# Reading a minibinder interface on a phage portal protein

A leucine projected from a short strand at this site on the target, a phage portal protein. Beside it lay helices that mixed nonpolar and acidic side chains, and an 81-residue minibinder spanned both surfaces.

Target sequence: MSNLSAFMQPNVEQVKNHKYVASHRIKGEDGKPVEWEICCISADEYARIRGACIRQVPVAGKKGQYTQQLDTYTFQARVAARCTVFPDFNNAELQNSWGVAKPEELIGKLLIGGEFDDYVTEVFQHNGFKTEDELVNDAKN

Starting binder sequence: GRYSFLTEEQKRRLIRIIEREISRVKRILRERGYFSDEFLDRLERNPGLQNKYVPLEAAESYFYLKRLARMLQRVRREVRQ

In silico complex, binder last:
């Protein structure tokens, strides 16, 4: 018997998707705000998205010199869109309705600024990044 | 409110905890030379500001600071006078 059985994919507990109301302006047929569904992504997929958002930025006043920086909005929008199981931001009809061609453009048009910031926070918290929950628990205890 | 499940004393304790965490993160970012004191103070006051680019090594701490500052503003609004 391998001591590695706990690490085999079927034996590792999967993080359940998280339901969240990203906007109270978006209501279903029953008149209630629609719940969005958030998933987790793996560390290597997170790294791939992050890597794709690295930009070479010229150093002011120093010709031919560049620094690597993160395109912050694009990064957050891409992670948030990728972690959204519902609504399906890859749906072409939905994208066309908003005049966009990319899921990260869609989420940025659909949500207003405060809604977007809150949604990004929720996505990162569900993906296990350091968040408010630990601080809230400390305040209770 | 977002924090209505907390008592008033728990909300006040949360404020102190967040303030400590903000100070810790600001100190790290300042000491590593990524941002000026003025920039960090401005970001704390207005965490909704979008900075198009940030240094690659500071990005996660930058996002965390913004989330902490936004959280602090929300808790403060829910605390009675």

All structures and outcomes here were model predictions, and experiments might show otherwise. Each trial made substitutions in the best binder so far, called the reference, and was compared with it.

## The strand around target Leu70 and its surroundings

Trial 1 checked K52G in silico, and it looked like a wash. Binder Lys52 had hydrogen-bonded to target Thr72 through its backbone, and glycine kept those bonds. The side chain was apparently dispensable, and the starting design remained the reference.

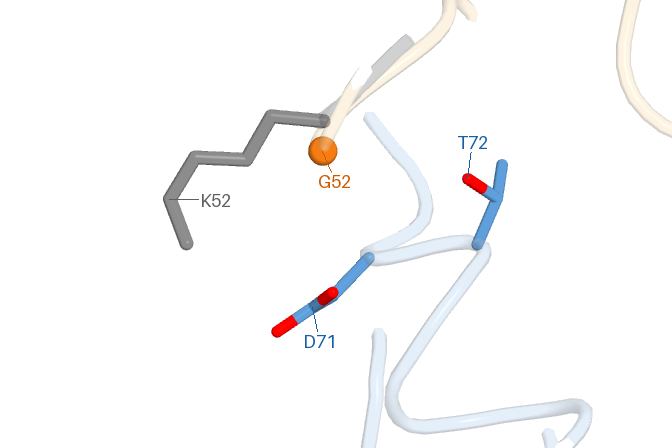
Close-up of K52G, with the old side chain gray, the new one orange, and target Asp71 and Thr72 blue. Only one of the repeated predictions is pictured each time, with dashes for its possible hydrogen bonds; a bond that most other predictions lack is treated as absent in the text.

Carrying A59Q and R67K in trial 2, the binder was predicted to bind far worse. Binder Ala59 had rested against target Leu70, while binder Arg67 had touched target Thr121 and hydrogen-bonded to the backbone of target Lys130. The variant could not be placed reliably. Glutamine may have crowded the leucine, but neither substitution was tested alone.

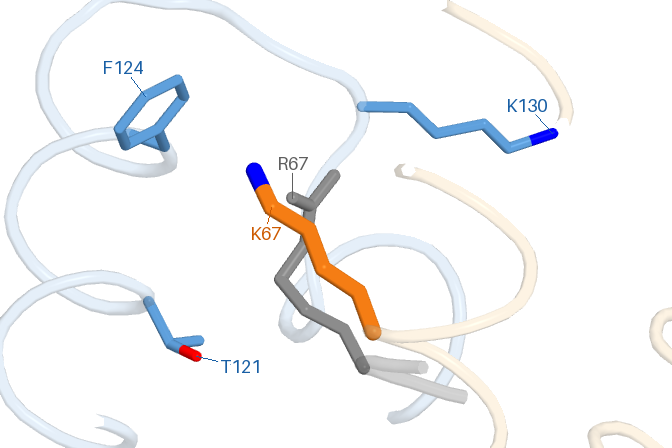
R67K shown with target Thr121, Phe124 and Lys130.

Engineered into the reference in trial 3, Y53K and P55S loosened predicted binding. Binder Tyr53 had covered target Arg55, Val57, Gln69 and Asp71, whereas lysine reached only Gln69. Binder position 55 stayed peripheral, and two nearby backbone bonds to target Thr72 disappeared. Trading a broad ring for a positive chain beside the target's arginine was a plausible cause, though losing proline's rigidity could also have mattered.

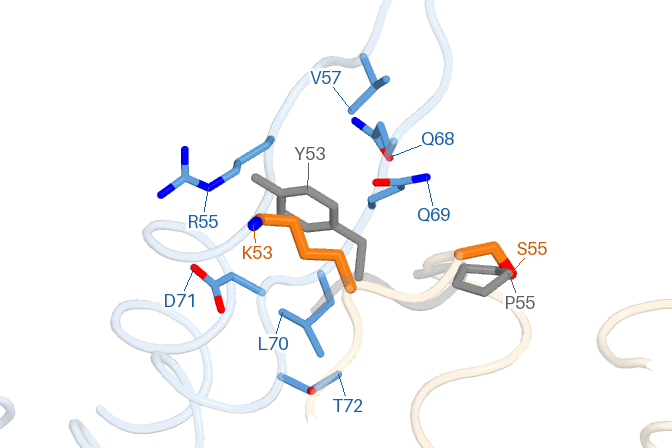
Y53K and P55S shown with target Arg55, Val57 and Gln68 through Thr72.

The modelled outcome for Y53F with E60P in trial 4 was a wash. Phenylalanine retained the tyrosine's contacts with target Arg55, Gln69 and Asp71, suggesting that the ring mattered more than the hydroxyl. Proline gave up binder Glu60's hydrogen bond to target Tyr46 and salt bridge to target Arg50, with no net penalty for the pair.

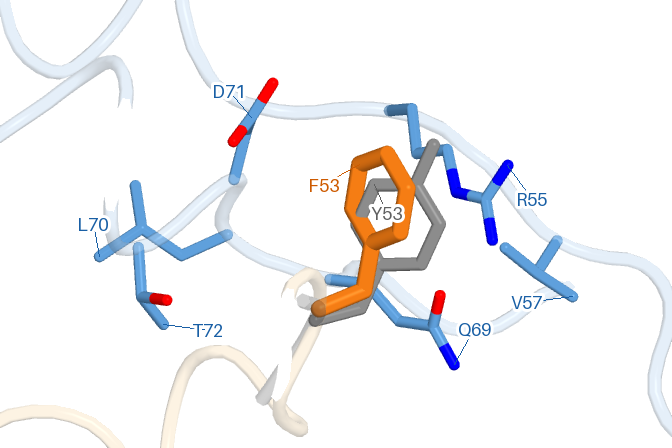
Y53F shown with target Arg55, Val57 and Gln69 through Thr72.

In trial 5, V54I with E60H left the predicted interaction essentially alone. Like valine, isoleucine paired its backbone with target Leu70 and leaned on target Thr72. Histidine made no lasting contact, again suggesting that binder Glu60's polar bonds were expendable.

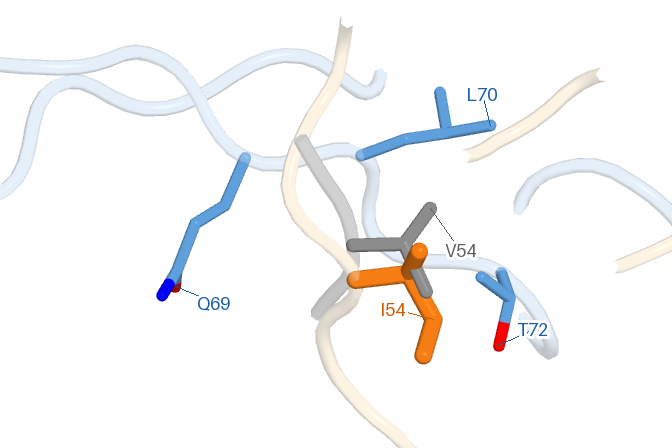
V54I shown with target Gln69, Leu70 and Thr72.

Trial 6's I17T, L56F and R74H seemed to diminish predicted affinity. Binder Ile17 had contacted target Leu135, Asp138 and Ala139, but threonine only grazed Leu135. Phenylalanine at binder position 56 stayed against target Arg50, Ile54 and Gln68 while losing Leu70. Histidine reduced binder Arg74's salt bridge with target Asp118 to a hydrogen bond. The thinner nonpolar coverage at position 17 was one possible cause among these three.

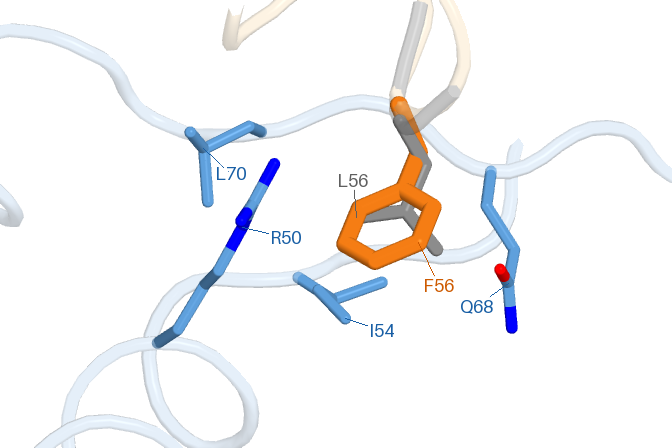
L56F shown with target Arg50, Ile54, Gln68 and Leu70.

Checked in silico in trial 7, Q50S with V54I looked level with the reference. Binder Gln50 had only brushed target Gln76 and Asp117, so little was lost when serine made no stable contact. Isoleucine again reproduced valine's contacts.

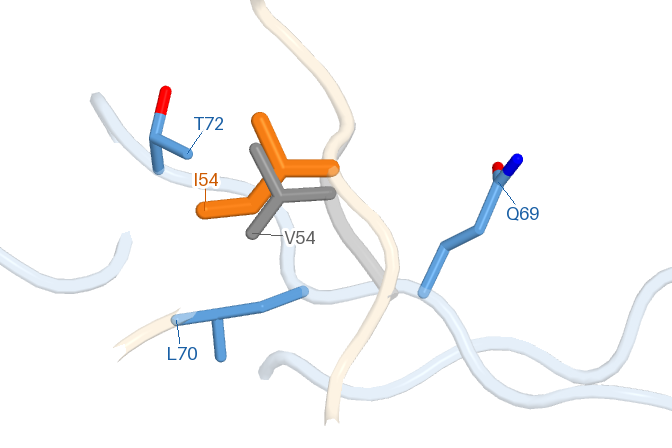
V54I beside target Gln69, Leu70 and Thr72.

## The nonpolar patches and the binder's N-terminal loop

With L14K and F63E in trial 8, the binder was expected to bind far worse, and no dependable complex emerged. Binder Leu14 had sat against target Leu135, Val136 and Ala139, and binder Phe63 against target Leu70, Thr72, Phe75 and Gln76. Both substitutions put charge onto largely nonpolar surfaces. Burying a charge without a partner is costly, so either or both could have disrupted the interface.

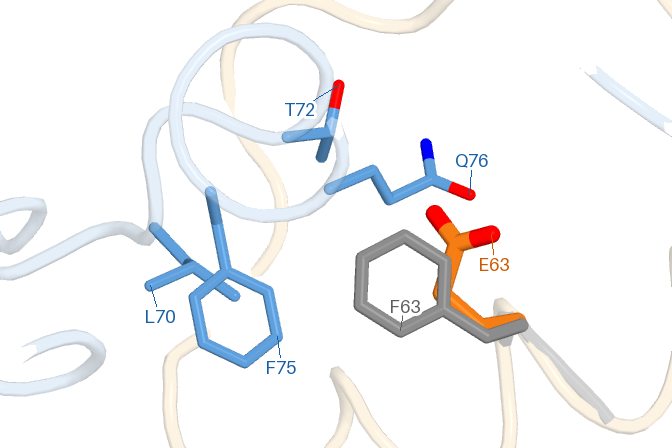
F63E, laid onto the earlier design's pose, with target Leu70, Thr72, Phe75 and Gln76.

Introduced in trial 9, F5W preserved predicted binding. Tryptophan lay against target Val136 and Lys140, just as phenylalanine had. This loop position evidently had room for a larger ring but gained nothing clear from it.

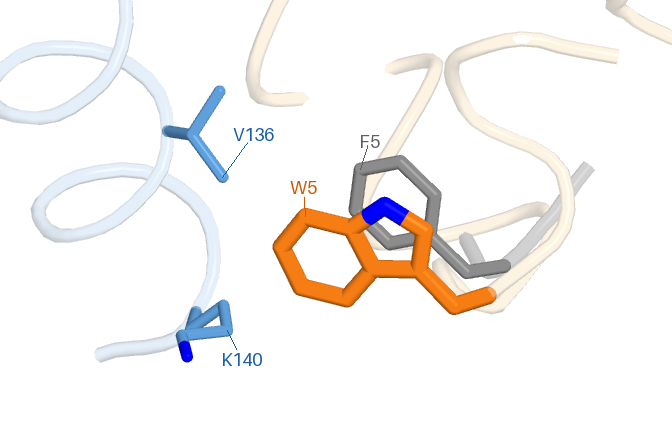
F5W shown with target Val136 and Lys140.

The computed outcome for Y3L with V54L in trial 10 was a loss. Binder position 3 grazed target Val136 before and after, and position 54 kept its contacts with target Leu70 and Thr72. These contacts did not explain the result. Valine and isoleucine branch next to the backbone and favor strands, so leucine may have suited position 54 less well, but Y3L could not be excluded.

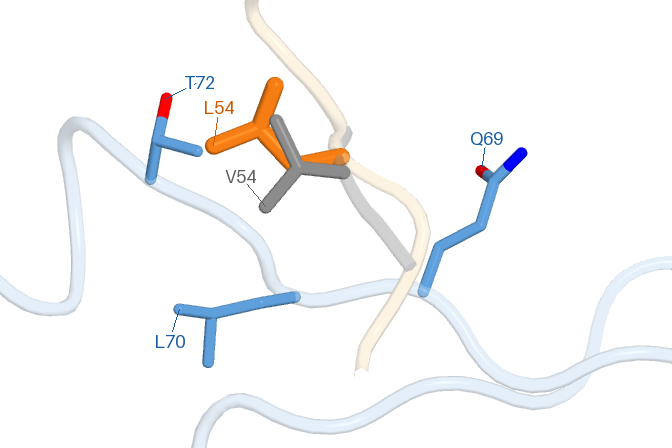
V54L shown with target Gln69, Leu70 and Thr72.

Trial 11's R2W and V54I left the modelled interaction about as strong as before. Neither arginine nor tryptophan at binder position 2 held a persistent contact, and isoleucine once more maintained the strand pairing with target Leu70. The reference was still the starting design.

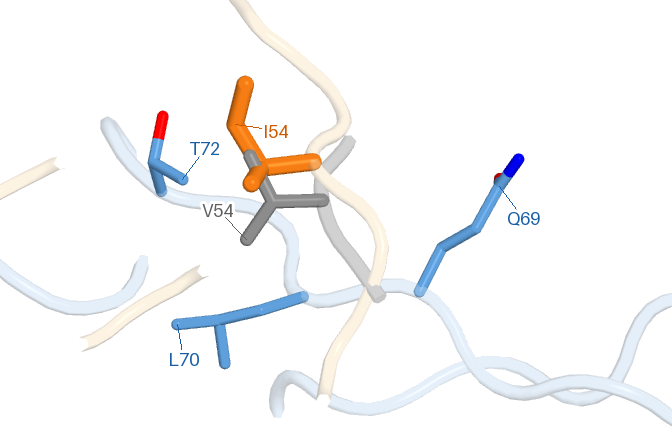
V54I alongside target Gln69, Leu70 and Thr72.

## The surface around target Glu132 and the loop at target Thr72

In trial 12, M71F seemed to enhance predicted affinity, and it became the reference. Both side chains, on the binder's third helix, contacted target Glu132 and Leu135. The ring may have fitted this surface more closely in that design, although the unchanged partners offered no clear explanation. The gain came even as binder Arg74 lost its salt bridge to target Asp118.

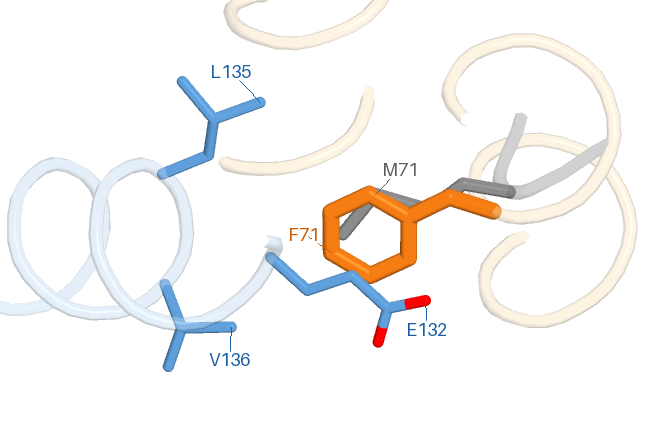
M71F shown with target Glu132, Leu135 and Val136.

Trial 13 checked I17L with R67F in silico, and the pair looked like an upgrade, so both were carried forward. In the reference, binder Arg67 had touched only target Thr121, while phenylalanine also reached target Lys130, Thr131 and Glu132. Leucine at binder position 17 kept target Asp138 and Ala139 but lost Leu135. A flat ring can cover the carbon portions of polar side chains, which made R67F the likelier contributor, though it was not isolated.

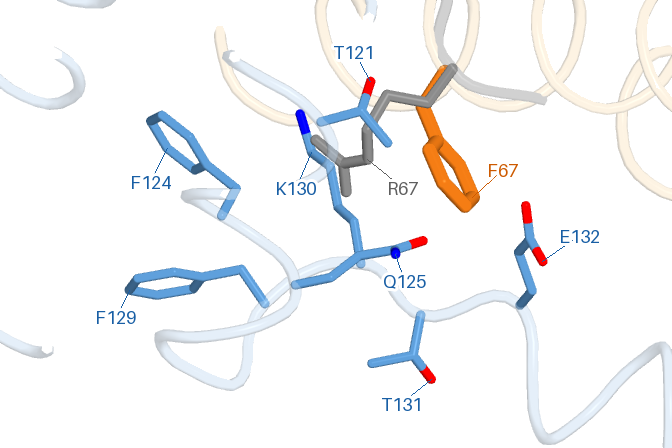
R67F shown with target Thr121, Phe124, Gln125 and Phe129 through Glu132.

Carrying I18P and K52R in trial 14, the binder was predicted to bind like the reference, which stayed in place. Proline removed a glancing contact with target Leu135. Binder Lys52 had by then formed a salt bridge with target Asp71. Arginine kept this and the backbone bonds to target Thr72, adding a hydrogen bond to target Thr74 without net benefit.

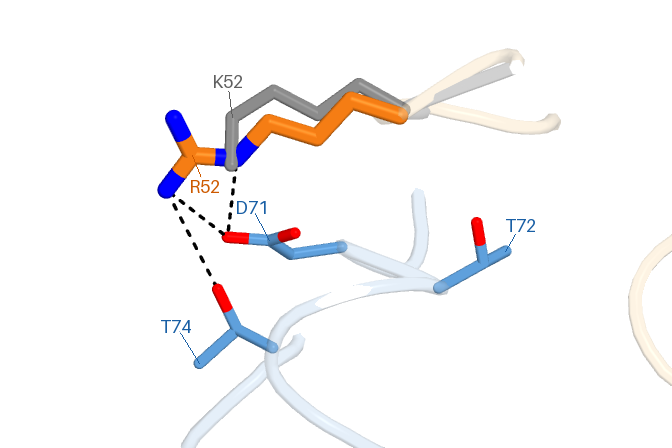
K52R shown with target Asp71, Thr72 and Thr74.

Engineered together in trial 15, N51Q, S61G and F71M tightened predicted binding and gave the new reference. Binder position 51 kept its backbone bond to target Thr72, position 61 remained without a regular partner, and the restored methionine touched target Glu132 and Leu135 as phenylalanine had. These contacts left the gain unexplained. Elsewhere, binder Tyr3, Gln50 and Tyr64 gained contacts with target Val136, Tyr73 and Thr131, respectively, hinting at a subtle repositioning. The earlier advantage of binder Phe71 may have depended on its neighbors.

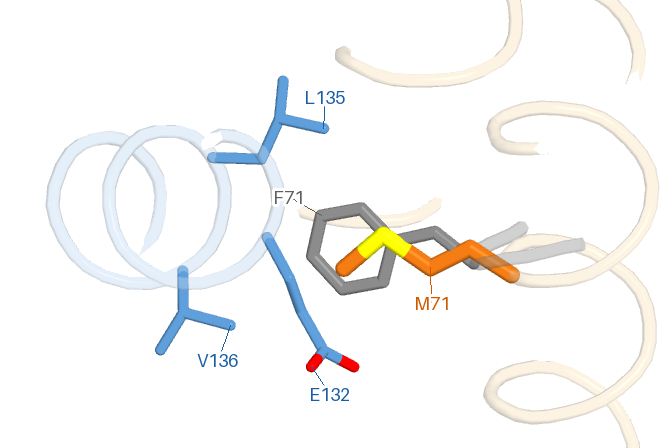
F71M shown with target Glu132, Leu135 and Val136.

## The flank at target Ile54 and the binder's first helix

The predicted outcome for E21L, Q50V and L56T in trial 16 was a wash, and they were not retained. Binder position 21 still only skimmed target Leu135, and valine loosened position 50's contact with target Tyr73. Threonine at binder position 56 kept target Ile54 and Gln68, added Gln69 and Leu70, and made a backbone bond to target Arg50. Its extra contacts did not bring an overall improvement.

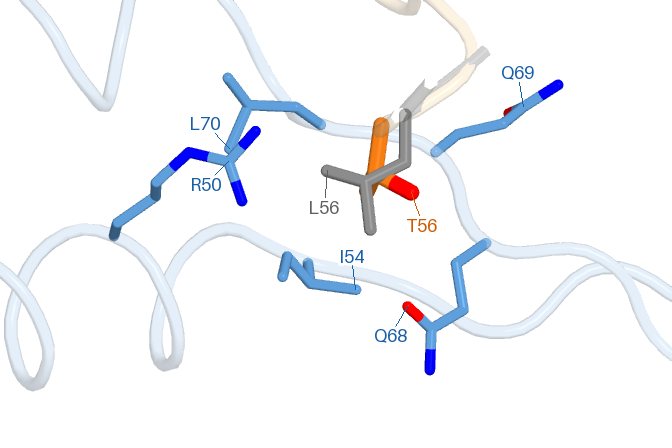
L56T shown with target Arg50, Ile54, Gln68, Gln69 and Leu70.

In trial 17, I15V left the computed interaction much as it was and was not kept. Neither side chain consistently touched the target, so removing one carbon presumably changed little at the interface.

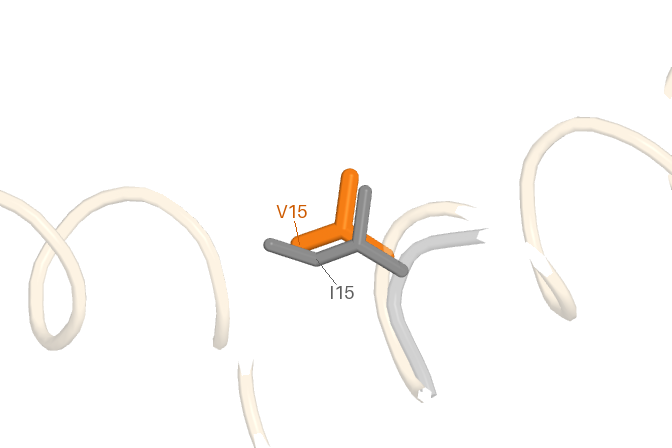
Close-up of I15V, with no target residue near enough to draw.

## What the target asked of a binder

The best design came from trial 15. It differed from the start by I17L, N51Q, S61G and R67F, and was predicted to bind far better, with a confidently modelled interface.

Final binder sequence: GRYSFLTEEQKRRLIRLIEREISRVKRILRERGYFSDEFLDRLERNPGLQQKYVPLEAAEGYFYLKFLARMLQRVRREVRQ

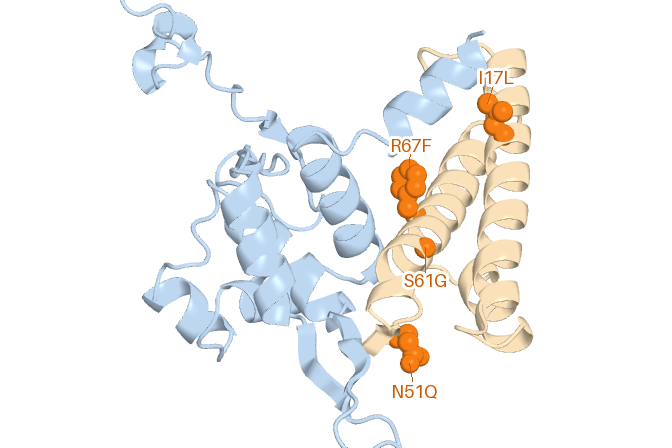
The final complex, with the target pale blue, the binder pale orange, and side chains differing from the start as orange spheres.

The predictions favored backbone pairing with target Gln68, Leu70 and Thr72, supported by an aromatic ring at binder position 53 and valine or isoleucine at 54. They also favored keeping small binder Ala59 and aromatic Phe63 against target Leu70.

On the target's helices, the preferred binder had nonpolar residues at 14 and 17 near target Ala139, a ring at 5 against target Val136, and phenylalanine at 67 spanning target Thr121 to Leu135. Position 71 accepted methionine or phenylalanine, depending on context. Binder Arg70 and Arg74 paired with target Asp118, although their individual value was not established, and side chains at binder positions 52 and 60 appeared flexible in identity.

The predictions argued against charge at binder positions 14 and 63, lysine at 53, leucine at 54, threonine at 17 and glutamine at 59. Each warning came from combined substitutions, so each remained an inference.